Student: The target is a J domain-containing protein from Paraglaciecola: MQHLHLEKYLVDILSEHPQGLSEYQLIGILQQPPYEVFDKTALSETLTLFQCHFVLFHSLYQLRAQGLRAKQYDLQIFATNIKFLPYVSEGVGLAAVDKLQNYYLDWQNFAVTTEQDVETLLSQFWYAMTGGKKNLSIDDAVLSKITEAYKAFELPMDSKMSVVKSTYLHLQHRHHPDKGGDKKRSQQLEAQFQLIKDYLRQ

The starting nanobody is: EVQLVESGGGLVQTGGSLRLSCTASGSTFSISGMGWYRQVPGTQYELVAGIRRTGLKIYEDSVKGRFTISRDNAKNTLYLQMNSLKPEDTGMYYCAGLDLFLLPASWGQGTQVTVSS

Tutor: All structures and effects of sequence changes here are inferred from computational predictions, not measured.

Student: Numbering each chain sequentially, what does p.Thr54Arg in the binder's CDR2 do?

Tutor: It is predicted to be very damaging relative to the starting design, our template. Thr54 sits against target Gln194, Leu195 and Asp198, hydrogen-bonding to the aspartate. The variant has no reliable pose, but arginine may be too bulky here despite its complementary charge.

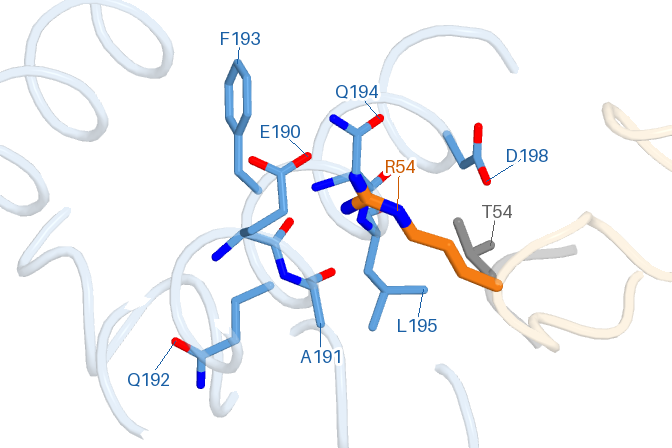
The p.Thr54Arg change overlaid on the template pose, with the old side chain gray, the new one orange and target residues, including Gln194, Leu195 and Asp198, blue. Throughout, dashed lines are the polar contacts of just the one model drawn; the discussion ignores those that don't recur across predictions.

Student: What about p.Lys57Tyr in CDR2, with p.Phe101Ile and p.Ala105Phe in CDR3?

Tutor: This variant is expected to be a weaker binder. In the template, Lys57 touches target Val142 and pairs backbones with Asp139, Phe101 meets target Leu49 and Leu122, and Ala105 meets target Tyr24. Isoleucine might cover the leucines less well, but the new arrangement is uncertain and no single change can be blamed.

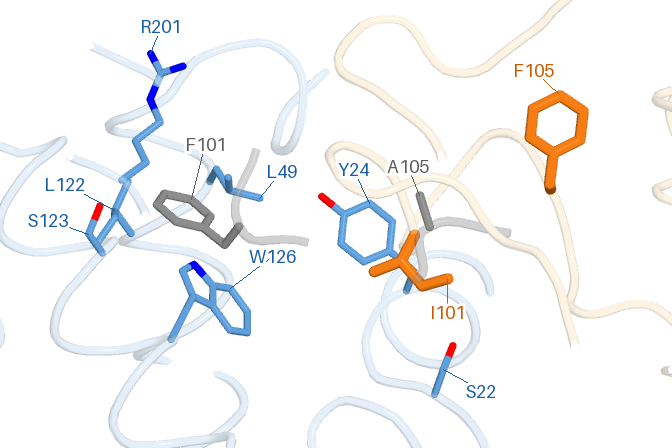
The p.Phe101Ile and p.Ala105Phe changes on the template pose, near target Tyr24, Leu49 and Leu122.

Student: And p.Tyr59Phe in CDR2?

Tutor: Removing that hydroxyl is predicted to be damaging. Tyr59 rests against target Asp139 and forms a backbone hydrogen bond with Ser137. Phenylalanine could in principle do both, and without a dependable pose the contacts leave the loss unexplained.

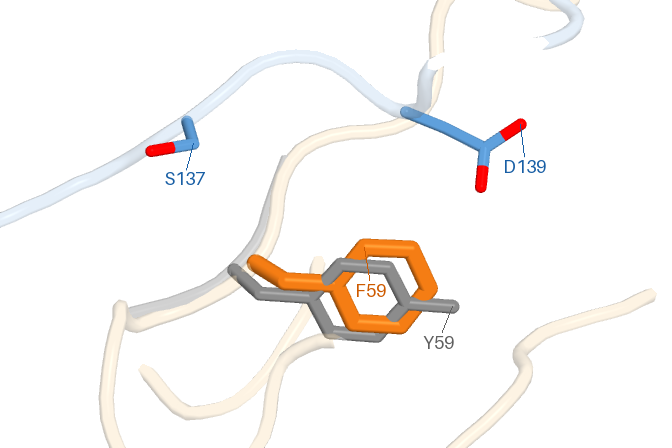
The p.Tyr59Phe change beside target Ser137 and Asp139.

Student: How does p.Leu56Val fare in the same loop?

Tutor: A much weaker binder is expected. Leu56 lies against target Val142 and Asp198. The variant cannot be placed with confidence, though the shorter valine plausibly fails to reach that surface.

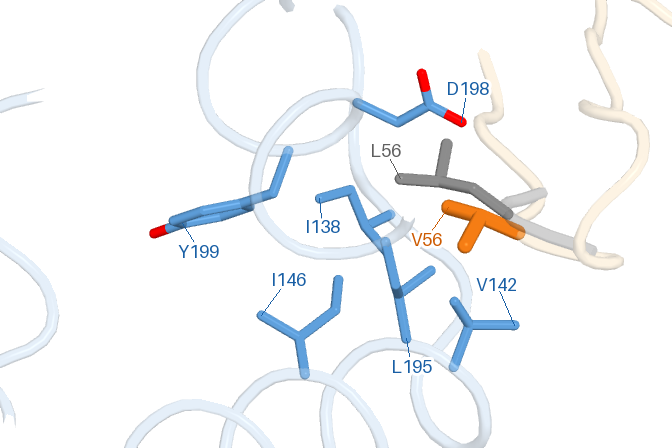
The p.Leu56Val change on the template pose, near target Val142, Leu195 and Asp198.

Student: Suppose p.Tyr59Arg comes with the CDR3 changes p.Asp99Asn and p.Leu100Ile?

Tutor: Together they are predicted to be highly damaging. Besides replacing the ring beside target Asp139, they alter binder Asp99, which contacts target Tyr24, and binder Leu100, which grazes target Arg201. No trustworthy pose emerges, and their effects cannot be separated.

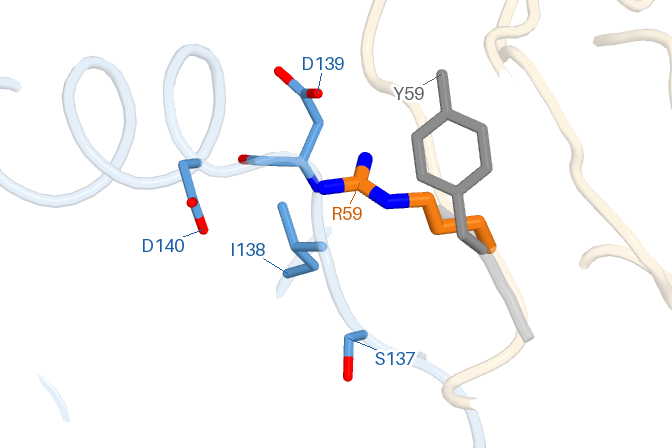
The p.Tyr59Arg change on the template pose, alongside target Ser137 through Asp140.

Student: What of p.Gly55Ala, p.Leu56Ile and p.Tyr59Ser, all in CDR2?

Tutor: That variant is expected to be a weaker binder. Gly55 only brushes target Val142, while Leu56 and Tyr59 make fuller contacts. Lost glycine flexibility, altered branching or the missing ring could each contribute, but the variant's placement is unresolved.

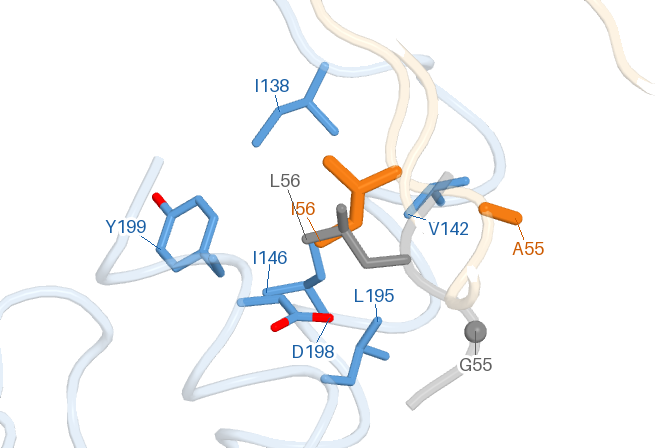
The p.Leu56Ile and p.Gly55Ala changes near target Ile138, Val142 and Asp198.

Student: And p.Tyr59His alone?

Tutor: It is predicted to be severely damaging. Whether the backbone bond to target Ser137 survives is unclear. Since neither histidine nor phenylalanine substitutes for tyrosine, an aromatic ring alone seems insufficient.

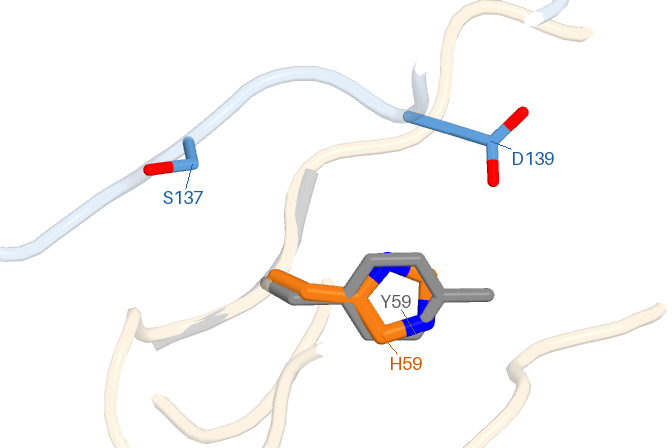
The p.Tyr59His change on the template pose, beside target Ser137 and Asp139.

Student: What happens with p.Arg52Leu, p.Thr54Ile and p.Leu56Asp in CDR2?

Tutor: The result is expected to be a far weaker binder. All three original residues touch target Asp198. The changes remove a positive charge and a hydrogen-bonding hydroxyl while adding a negative charge, probably a poor setting for that aspartate, although no reliable structure confirms this.

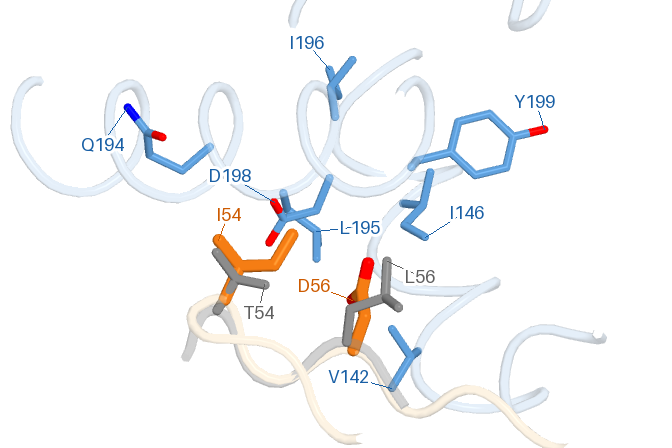
The p.Leu56Asp and p.Thr54Ile changes on the template pose, near target Val142, Leu195 and Asp198.

Student: What does p.Arg52Asp do by itself?

Tutor: This charge reversal is predicted to be very damaging. Arg52 lies against target Asp198, so repulsion between two carboxylates is a reasonable inference, though the new contacts are uncertain.

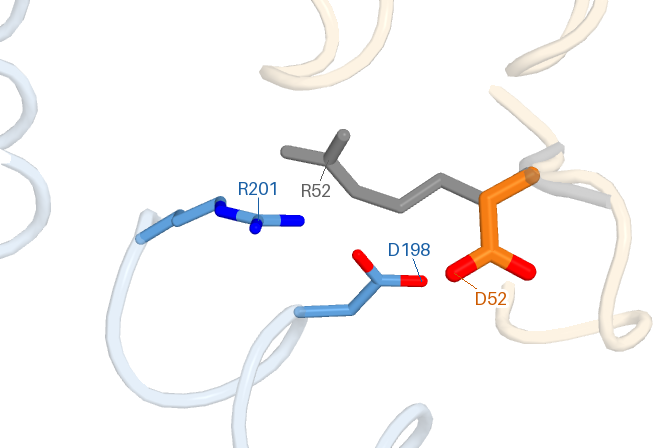
The p.Arg52Asp change on the template pose, with target Asp198 and Arg201.

Student: And p.Arg52Asn?

Tutor: A weaker binder is expected, with a smaller loss than for aspartate. There is again no settled pose, but neutral asparagine would avoid repelling target Asp198 while still lacking arginine's reach and charge.

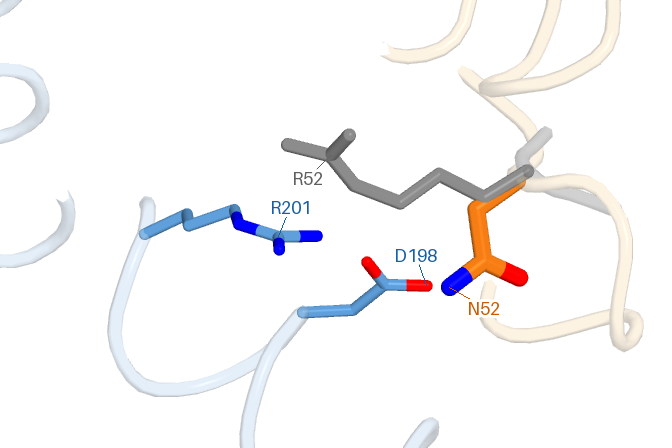
The p.Arg52Asn change on the template pose, with target Asp198 and Arg201.

Student: How about p.Thr54Ser?

Tutor: It is predicted to be advantageous, and this variant becomes the template. Serine keeps the hydrogen bond to target Asp198 and the contacts with Gln194 and Leu195. The pose shifts, bringing binder Leu56 against target Tyr199 and binder Ile58 against target Trp126. In CDR3, Leu103 trades target Trp126 for target Leu100, while Pro104 and Ala105 leave target Thr80 and Tyr24. Dropping the methyl while keeping the hydroxyl may let CDR2 settle more comfortably.

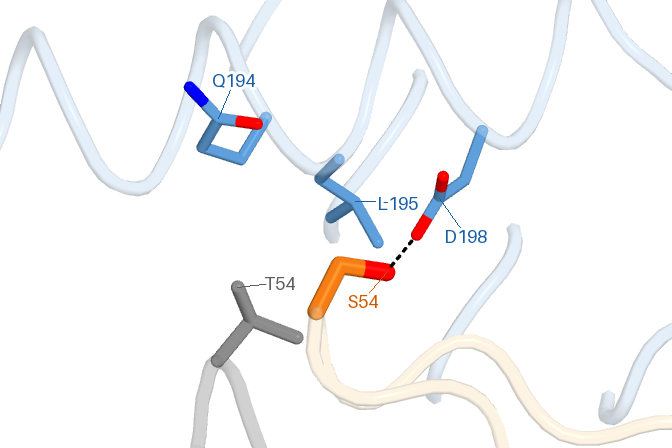
The p.Thr54Ser change beside target Gln194, Leu195 and Asp198.

Student: What does p.Arg52Leu do on this template?

Tutor: It is expected to give a much weaker binder. Arg52 now lies against target Trp126 and forms a salt bridge with Asp198. The variant's pose is uncertain, but leucine cannot supply that charge pairing, which probably matters.

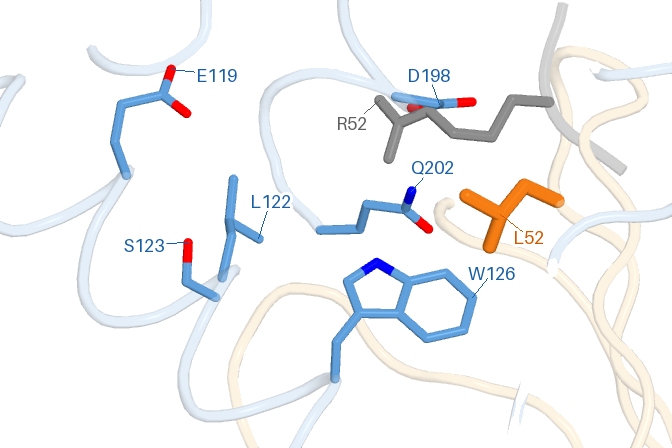
The p.Arg52Leu change near target Leu122, Trp126 and Asp198.

Student: And p.Asp99Gly in CDR3?

Tutor: This change is predicted to be advantageous and joins the template. Asp99 has no persistent target contact by this stage, and glycine merely skims target Ala79. The binder shifts, however: its Ile31 and Ser32 gain contacts with target Glu23 and Phe125, and its Arg52 hydrogen-bonds to the backbone of target Leu122. Binder Glu60 loses contact with target Leu136, and binder Lys64 loses a hydrogen bond to target Ser137. The benefit looks indirect, perhaps from a more flexible loop or the removal of an unneeded charge.

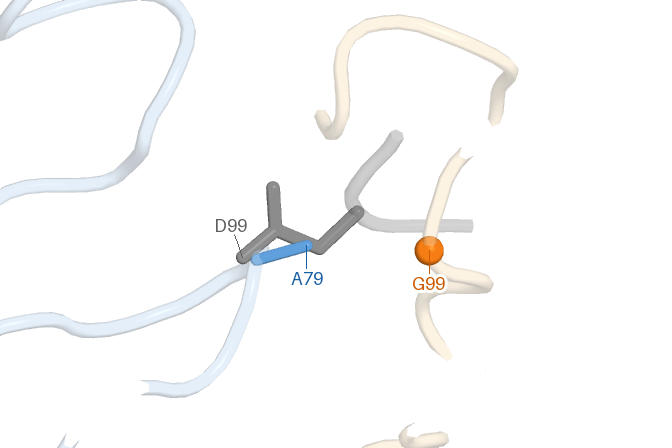
The p.Asp99Gly change near target Ala79, with the previous binder overlaid on the new pose.

Student: What about p.Leu102Gly, p.Leu103Phe and p.Ala105Ser together in CDR3?

Tutor: This variant is expected to be a stronger binder and becomes the template. Beforehand, Leu102 contacts target Tyr103, Leu103 has no steady partner, and Ala105 contacts target Met129. Afterwards, Phe103 rests on target Ala128 and Met129, while Gly102 only grazes target Phe125 and Ala128, and Ser105 brushes target Thr80 and Met129.

Elsewhere, binder Leu56 exchanges target Tyr199 for Ile138 and Leu195, and binder Ser30 gains a backbone hydrogen bond to target Ser22. The recently gained contacts with target Glu23 and Leu122, from Ile31 and Arg52, disappear. An aromatic ring suits methionine's nonpolar side chain, but the credit belongs to the three changes as a set.

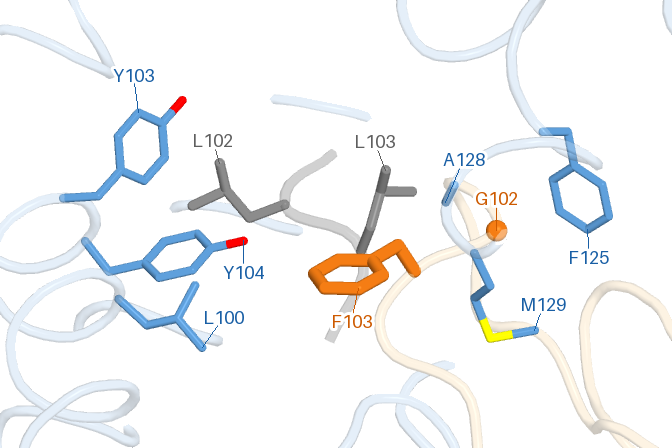
The p.Leu103Phe and p.Leu102Gly changes near target Tyr103, Phe125, Ala128 and Met129.

Student: How does p.Tyr59Glu fare here?

Tutor: It is predicted to be highly damaging. Tyr59 still pairs backbones with target Ser137 and touches Asp139. Glutamate would remove the ring and put a negative charge near that aspartate, a plausible penalty, though the variant cannot be positioned reliably.

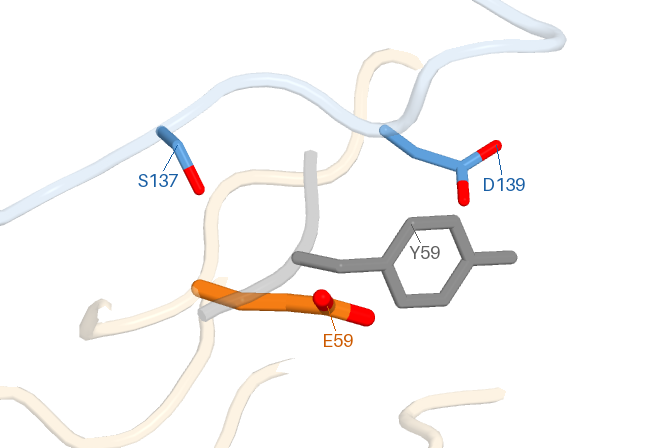
The p.Tyr59Glu change beside target Ser137 and Asp139.

Student: And p.Arg52Leu with the altered CDR3?

Tutor: A far weaker binder is again expected. Arg52 here contacts target Phe125 and Trp126 and keeps its salt bridge with Asp198. No convincing pose emerges with leucine, whose hydrophobicity apparently cannot replace a long, charged side chain.

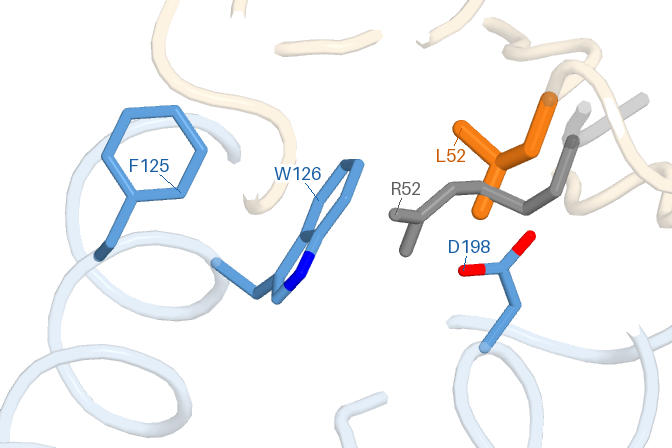
The p.Arg52Leu change beside target Phe125, Trp126 and Asp198.

Student: What does p.Leu100Pro do in CDR3?

Tutor: It is predicted to be very damaging. Binder Leu100 lies against target Glu23 and Tyr24, whereas proline makes no lasting contact. Binder Ser30 loses its bond to target Ser22, and framework Tyr37 loses its hold on target Trp126 and Thr130. New contacts from binder Leu56 and Ile58 to target Tyr199 and Ser137 do not appear to compensate. Proline's rigid backbone may reshape the loop.

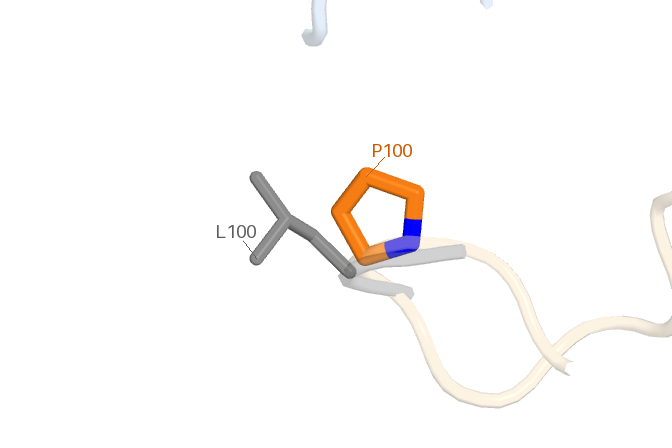
The p.Leu100Pro change, with the template overlaid on the variant's pose.

Student: Which design comes out best overall?

Tutor: The one carrying p.Thr54Ser, p.Asp99Gly, p.Leu102Gly, p.Leu103Phe and p.Ala105Ser. It is expected to be a much stronger binder than the starting design, though its interface is predicted with only moderate confidence.

Its sequence is: EVQLVESGGGLVQTGGSLRLSCTASGSTFSISGMGWYRQVPGTQYELVAGIRRSGLKIYEDSVKGRFTISRDNAKNTLYLQMNSLKPEDTGMYYCAGLGLFGFPSSWGQGTQVTVSS

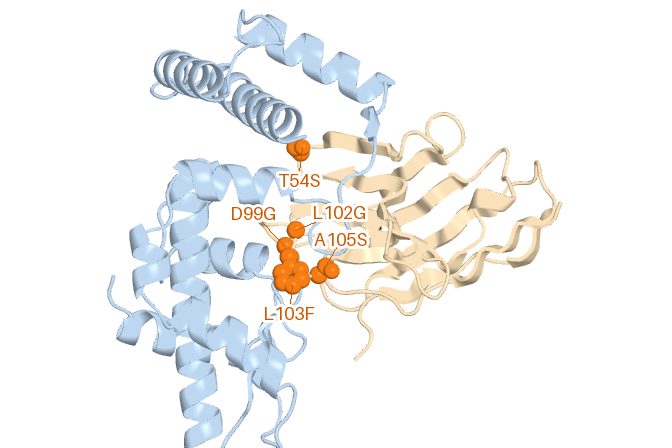
The final complex, with the target pale blue, the binder pale orange and the changed side chains as orange spheres.

Student: So what does this target want from a binder?

Tutor: The predictions favor a CDR2 built around target Asp198: a long, positive Arg52 for the salt bridge, a small hydroxyl-bearing Ser54 for the hydrogen bond, and Leu56 reaching the nearby hydrophobic surface. Binder Lys57, Tyr59 and Asp61 pair backbones with target Asp139, Ser137 and Asn135, and tyrosine is preferred over every replacement tried at 59.

In CDR3, they favor glycine at 99, leucine at 100 against target Glu23 and Tyr24, and Gly102, Phe103 and Ser105 as a group. Binder Phe101 occupies a largely hydrophobic patch including target Leu49, Phe50 and Leu122, though no variant tests it alone. They argue against acidic residues at 52 or 59, losing the arginine at 52, arginine at 54, valine at 56 and proline at 100.